Reading a nanobody interface on transcription termination factor 2-like

The surface covered by this nanobody combines helices and loops, with exposed tryptophans among aliphatic, small polar and basic side chains. It belongs to transcription termination factor 2-like from Rhipicephalinae, and the sequence may represent just one domain.

Target: MTRRKIKTLLDMLLKVREESNNQDKSVVVSRWTSLLSLVRHHLERRGIPSVTIQGSVPGHQRASYVAKFNEQRGGPTVMLLSLEAGGVGLNLVGGNHMFVLDVHW

Starting nanobody: QVQLVESGGGLVQAGGSLRLSCAASGSWDGEEFAGWYRQAPGKQRDFLAVITPSQPPDYADSVKGRFTISRDNAKNTAYLQMNSLKVEDTAVYYCAAIDPDDPDPQYWGQGTQVTVSS

Computed backbone of the complex, before any changes:
Amino acid sequence: MTRRKIKTLLDMLLKVREESNNQDKSVVVSRWTSLLSLVRHHLERRGIPSVTIQGSVPGHQRASYVAKFNEQRGGPTVMLLSLEAGGVGLNLVGGNHMFVLDVHW
Amino acid sequence: QVQLVESGGGLVQAGGSLRLSCAASGSWDGEEFAGWYRQAPGKQRDFLAVITPSQPPDYADSVKGRFTISRDNAKNTAYLQMNSLKVEDTAVYYCAAIDPDDPDPQYWGQGTQVTVSS
């Protein structure tokens, strides 16, 4: 079942990318960093740029990743965000869509 | 194709420990994710733990702190150390391999029975 949910997510991300001519940005949230790692793997294979914020990513690195994601033009179009990192109040004004992977493995 | 064989199950008293092994063969190249699941009679297969090449392991809440997943890439083997076992841990335990490059279903072993008596 986990593989169907990942496929569905990837299909939605690709659809967002196509319909917005690569302009819209998406935030993908999961409690499971291993699922985010799997999603990142598939994004890389498709040439879709992404950044990952998880665990205790140092503040300056986190700020850099958020700034790149929030750029109006260019930068990564997908933010992969662990649930624990999302609880620290990140400002993701660049994001147009949010997807929550609320399933287990 | 990857083939998986679980071992290490058995009968154990509540509070006891068991270590399960999952030996992989075939075209495993060490990039696969390894996972453990279990299925009690009449229930769906439940996720327990997963280990990847690059991230700390993830655990289901029901086993966190009691179970530890590990792997030995040289032996293509994953392990599940189960401590403080409870009667509700009684189930058939399955290992799984997830090939991140392959969109097809997870690969499963045949399972090993764990029975926890009070």

Every structure and binding effect here, however plausible, is predicted rather than measured. Numbering runs sequentially along each chain, without an antibody scheme. Each variant is made from, and compared with, the best design so far, called the parent.

Q: What happens with Val50Asp, in the binder's CDR2?

A: It is disfavored by the calculation, and the parent stays. Valine rests against the target's Trp105, whereas the aspartate variant finds no reliable pose. Burying a charge beside that ring is probably costly.

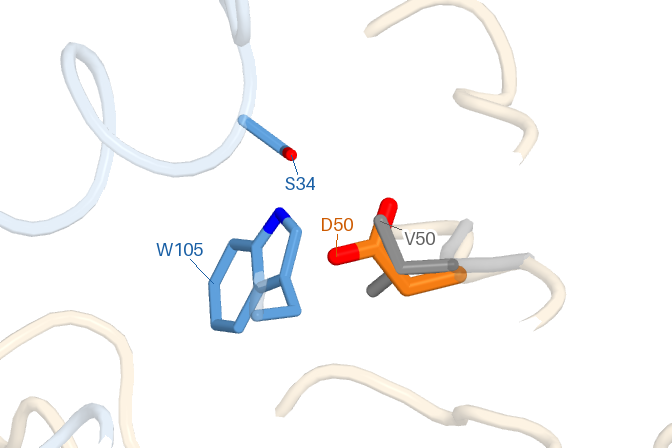
Val50Asp overlaid on the parent's pose near target Ser34 and Trp105, with the old side chain gray, the new one orange and target residues blue. Here and below, any dashes link polar atoms that lie close in one sampled model; the description keeps to bonds found in a majority of the models.

Q: How does Asp58Pro, also in CDR2, fare?

A: The calculation disfavors it, so it is dropped. Aspartate lies against the target's Trp32 and hydrogen-bonds to the backbone of Thr33 and Ser34 and to the serine's side chain. Proline's ring cannot make those bonds, which may be why no convincing pose emerges.

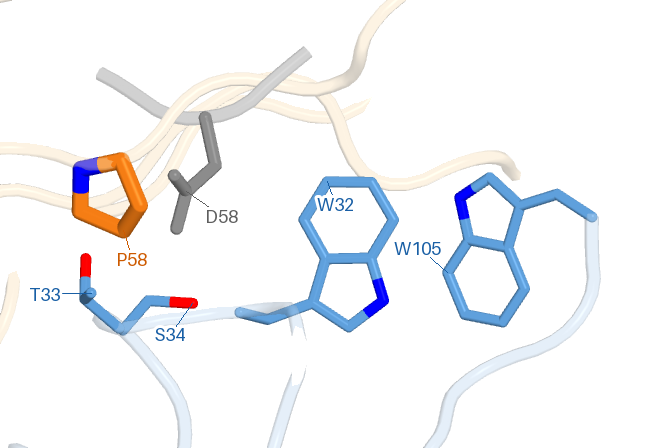
Asp58Pro with target Trp32, Thr33, Ser34 and Trp105.

Q: What about Glu32Tyr, in CDR1?

A: This substitution is favored and enters the parent. Neither glutamate nor tyrosine touches the target consistently, so the contacts leave the gain unexplained.

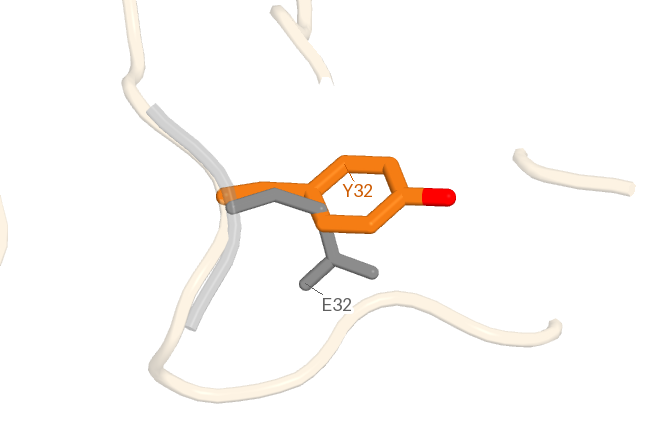
Glu32Tyr, with no target residue near enough to draw.

Q: What comes of Pro56Asn + Pro103Ile, in CDR2 and CDR3?

A: The calculation favors the pair, and both are kept. Pro56 only grazed the target's Thr33, while asparagine sits against the target's Ser37 and hydrogen-bonds to it. Binder residue 103 leaves the target's Thr2, Arg3 and Leu38 for its Val103 and Trp105, nonpolar partners well suited to isoleucine.

The pose shifts, costing hydrogen bonds from the binder's Gln55, Pro100 and Asp101 to the target's Gln54, His42 and His41, respectively. The new contacts may outweigh these losses, but neither substitution can be credited alone.

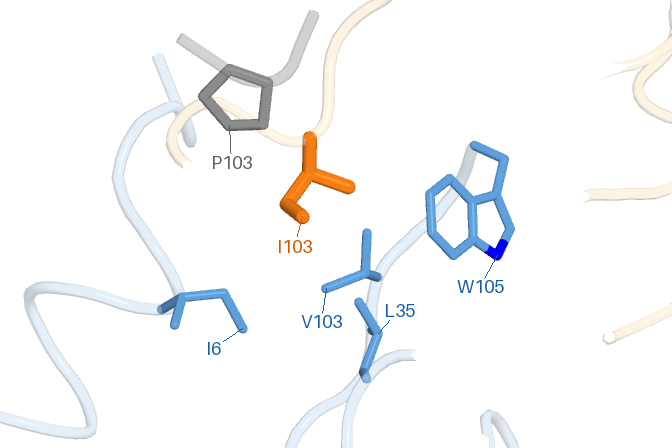
Pro103Ile with target Ile6, Leu35, Val103 and Trp105, the old binder overlaid on the new pose.

Q: And Phe33Leu, in CDR1?

A: Leucine is favored by the calculation and carried forward. In the parent, phenylalanine contacts only the target's Trp105; leucine reaches both Trp105 and Leu38. The binder's Thr52 also meets Leu38, its Asp102 settles against target Arg4, and its Asp101 forms a backbone-to-backbone hydrogen bond with target Ile6. The smaller side chain may let the surfaces sit closer.

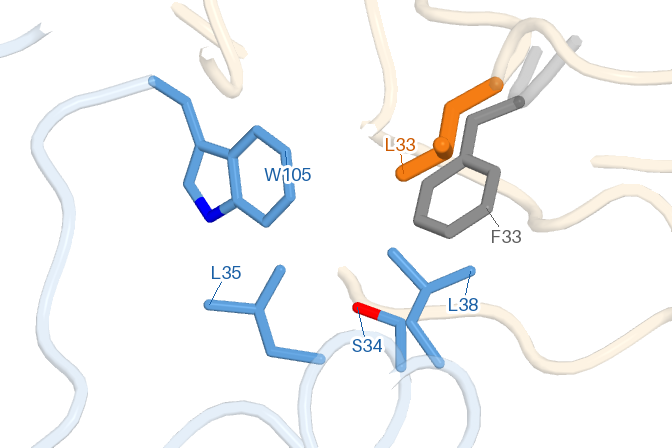
Phe33Leu with target Ser34, Leu35, Leu38 and Trp105.

Q: Where does Pro100Leu, in CDR3, lead?

A: The calculation is indifferent, and proline remains. It only brushes the target's Ile6 and Leu38, while leucine packs properly against Leu38, and the binder's Asp102 gains a backbone hydrogen bond to target Lys5. Added contacts need not bring a net advantage.

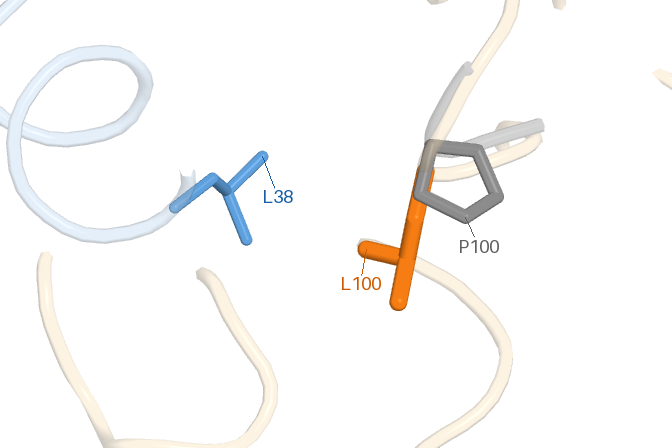
Pro100Leu with target Leu38.

Q: What does Asp58Leu do in CDR2?

A: It is strongly disfavored and is discarded. By now the aspartate hydrogen-bonds to both backbone and side chains of the target's Thr33 and Ser34. Leucine has a similar branched shape but no oxygens, and yields no dependable pose, suggesting that shape alone is insufficient.

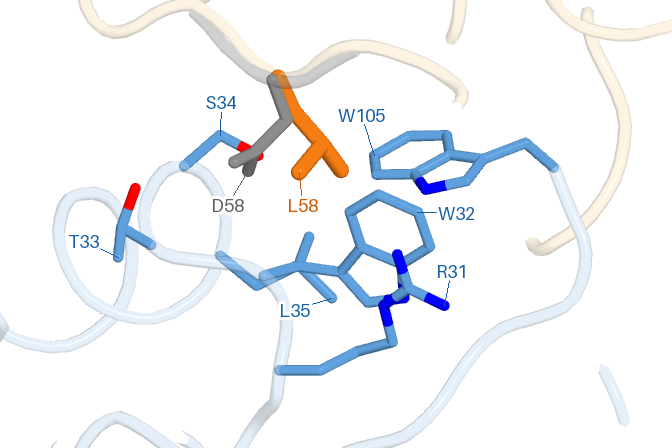
Asp58Leu overlaid on the parent's pose, with target Arg31 through Leu35 and Trp105.

Q: How does the binder take Val50Met, in CDR2?

A: The calculation disfavors methionine, so valine stays. The longer side chain keeps the target's Trp105 and adds Trp32 and Leu35, and binder Asn56 gains a contact with target Ser34. However, the binder's Leu33 loses Trp105, its Asp101 loses a backbone bond to target Lys5, and its Asp102 leaves target Arg4. Extra bulk seems to disturb packing elsewhere.

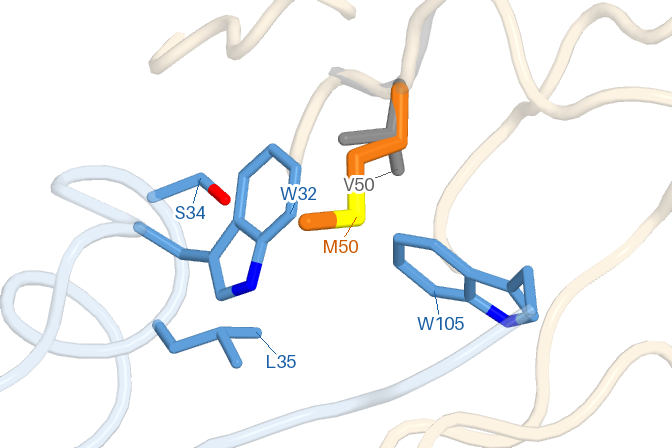
Val50Met with target Trp32, Ser34, Leu35 and Trp105.

Q: What about Asp58Leu + Ile98Val, spanning CDR2 and CDR3?

A: Together they are heavily disfavored, and neither is kept. The substitutions remove aspartate's bonding groups and shorten a side chain that rests on the target's Trp105, and no reliable pose results. Asp58Leu alone is already very damaging, so the effect of Ile98Val remains unknown.

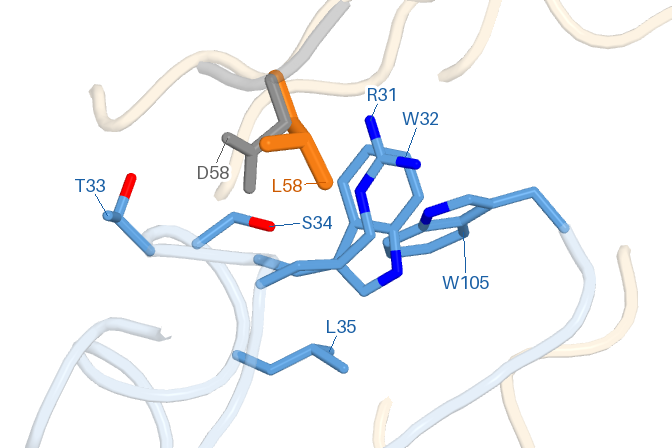
Asp58Leu from the double variant, overlaid on the parent's pose near target Arg31 through Leu35 and Trp105.

Q: How does Tyr59Asp, in CDR2, compare?

A: It is neutral in the calculation, leaving the parent unchanged. Both residues make only glancing contact with the target's Trp32, which probably explains why such different chemistry is tolerated.

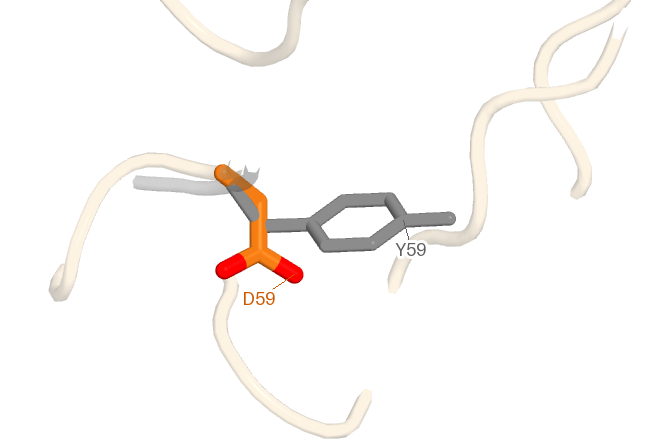
Tyr59Asp, with no target residue close enough to be shown.

Q: What follows from Asp58Lys + Pro100Glu, in CDR2 and CDR3?

A: The calculation strongly disfavors this pair, which is set aside. No trustworthy pose is found. Lysine puts a hydrogen-bond donor where aspartate accepted bonds from the target's Thr33 and Ser34, while glutamate brings charge near its nonpolar Ile6 and Leu38. Either could contribute, though the other results at binder position 58 make lysine a likely cause.

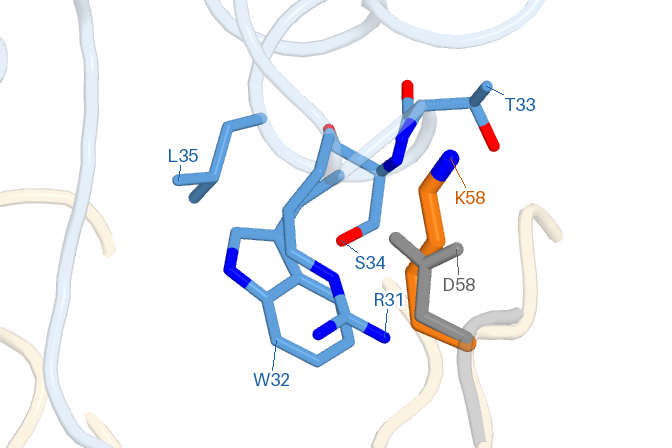
Asp58Lys overlaid on the parent's pose, with target Arg31 through Leu35.

Q: And Ile103Leu, in the binder's CDR3?

A: It is neither favored nor disfavored, so isoleucine stays. Both isomers contact the target's Ile6, Leu35 and Val103, but leucine trades Trp105 for Lys5. That lysine also gains a salt bridge with binder Asp104 and a bond to the backbone of binder Asp102, which loses target Arg4. The exchanges appear to balance.

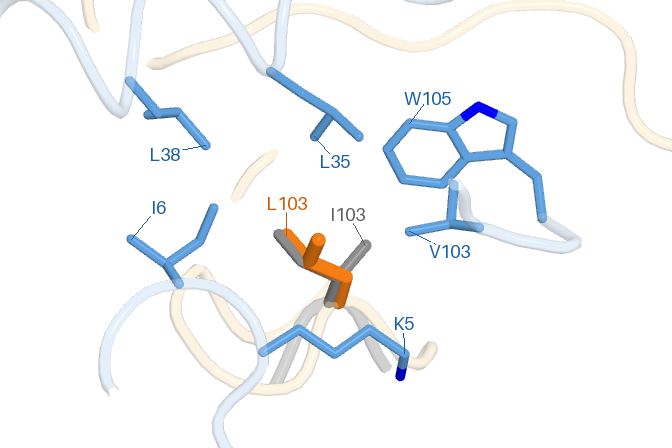
Ile103Leu with target Lys5, Ile6, Leu35, Leu38, Val103 and Trp105.

Q: What happens with Asp58Ile, in CDR2?

A: Isoleucine is sharply disfavored by the calculation and is not adopted. Like leucine, it cannot accept the hydrogen bonds offered by the target's Thr33 and Ser34, and the pose becomes uncertain.

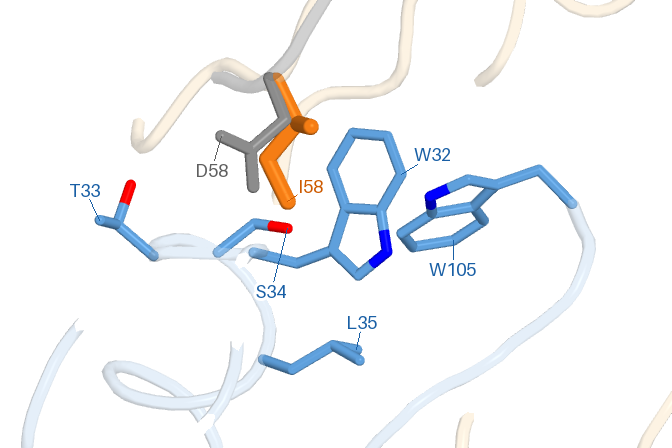
Asp58Ile overlaid on the parent's pose, with target Trp32 through Leu35 and Trp105.

Q: How does Asn56Asp fare in the same loop?

A: The calculation shows no real preference, and asparagine is retained. Aspartate preserves both the packing and the hydrogen bond with the target's Ser37, although binder Asp102 loses target Arg4. A serine hydroxyl can partner either an amide or a carboxylate, so charge seems unimportant here.

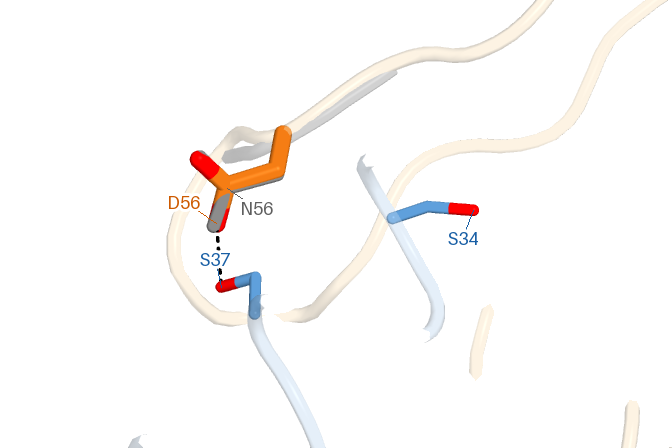
Asn56Asp with target Ser34 and Ser37.

Q: What comes of Asp102Ala, in CDR3?

A: Alanine is favored by the calculation and joins the parent. Aspartate lay against the target's Arg3 and Arg4 without a salt bridge. Alanine keeps Arg3 and hydrogen-bonds through its backbone to target Lys5, while binder Asp101 gains bonds to the backbone of target Ile6 and Lys7. Even beside basic residues, a small uncharged side chain may help the loop settle.

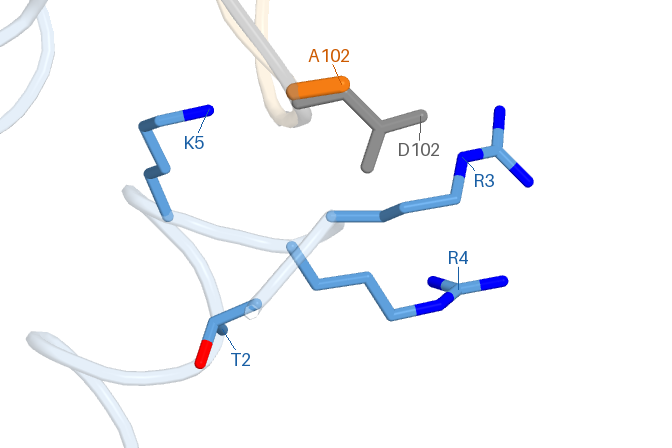
Asp102Ala with target Thr2, Arg3, Arg4 and Lys5.

Q: What about Val50Ile, in CDR2?

A: It is strongly disfavored, and valine remains. Isoleucine still touches the target's Trp105, but binder Ile98 loses that ring, and binder Asp101 loses its contact with target Arg4 and a bond to the Ile6 backbone. As with methionine, crowding is a plausible reason, although isoleucine adds only one carbon.

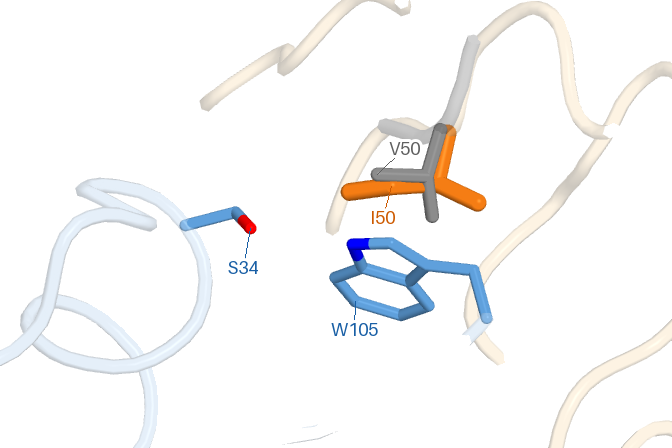
Val50Ile with target Ser34 and Trp105.

Q: How does Asp58Ile fare in the parent that now carries Ala102?

A: Again the calculation strongly disfavors it, and aspartate stays. No credible pose appears, so the added CDR3 bonds apparently cannot make up for those lost at the target's Thr33 and Ser34.

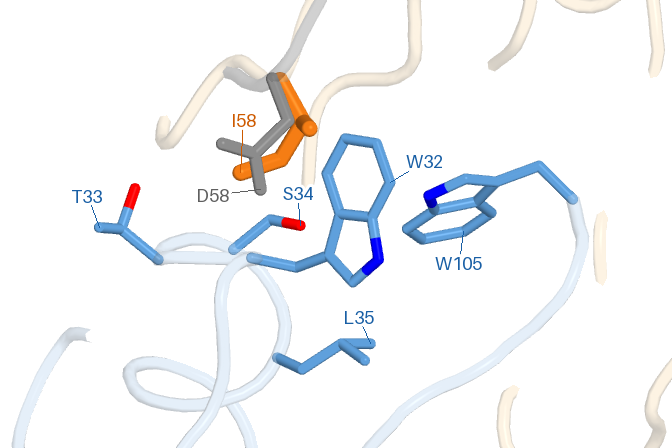
Asp58Ile overlaid on this parent's pose, with target Trp32 through Leu35 and Trp105.

Q: And Asp58Gln, at the same binder position?

A: Glutamine is heavily disfavored and is not kept. It can form hydrogen bonds, yet gives no secure pose. Being longer and uncharged, it probably cannot reproduce the way a compact carboxylate engages the target's Thr33 and Ser34 at the start of their helix.

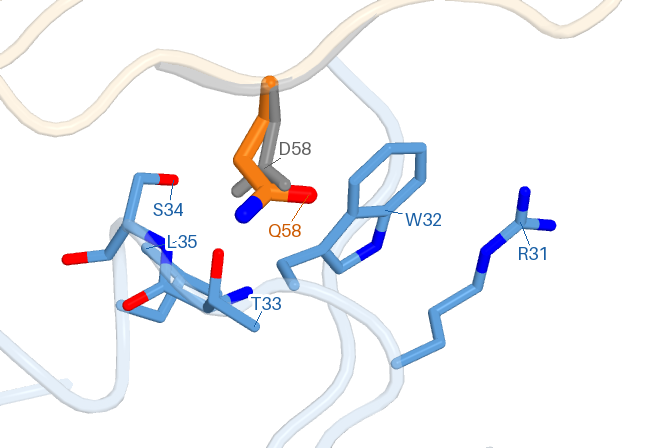
Asp58Gln overlaid on the parent's pose, with target Arg31 through Leu35.

The best design overall carries Glu32Tyr + Phe33Leu + Pro56Asn + Asp102Ala + Pro103Ile. The calculation favors it greatly over the start, and its interface is predicted with confidence.

Final nanobody: QVQLVESGGGLVQAGGSLRLSCAASGSWDGEYLAGWYRQAPGKQRDFLAVITPSQNPDYADSVKGRFTISRDNAKNTAYLQMNSLKVEDTAVYYCAAIDPDAIDPQYWGQGTQVTVSS

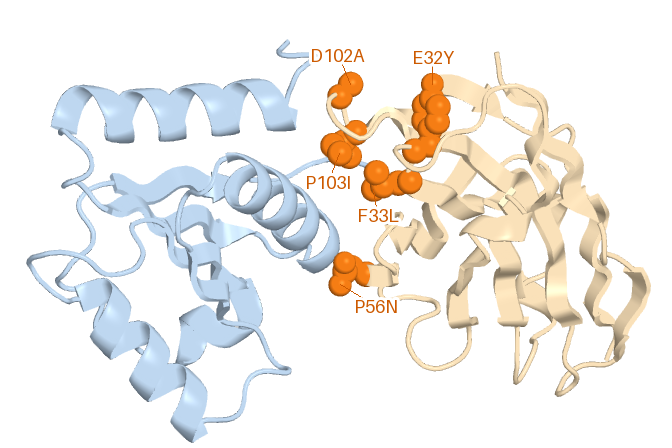
The final complex, target pale blue and binder pale orange, with side chains that differ from the start as orange spheres.

What this target wants, according to the predictions, begins with a close nonpolar fit around its Trp105. The binder supplies this through Leu33, Tyr37, Phe47, Val50, Ile98 and Ile103. Valine is preferred at position 50 over the charged or larger residues tried, and leucine over phenylalanine at 33, while 103 accepts isoleucine or leucine.

The predictions also favor Asp58 facing the target's Thr33 and Ser34, and every variant replacing it fares worse. Asparagine or aspartate at binder position 56 suits target Ser37. In CDR3, alanine is preferred to aspartate at 102, with Asp101 bonding to the target backbone from Lys5 to Lys7. The binder's Asp61 forms a modelled salt bridge with target Arg31, though its importance is untested, and Tyr32 is favored without an evident contact.

The calculations argue against replacing Asp58, adding bulk or charge at position 50, and assuming that more contacts make a better design.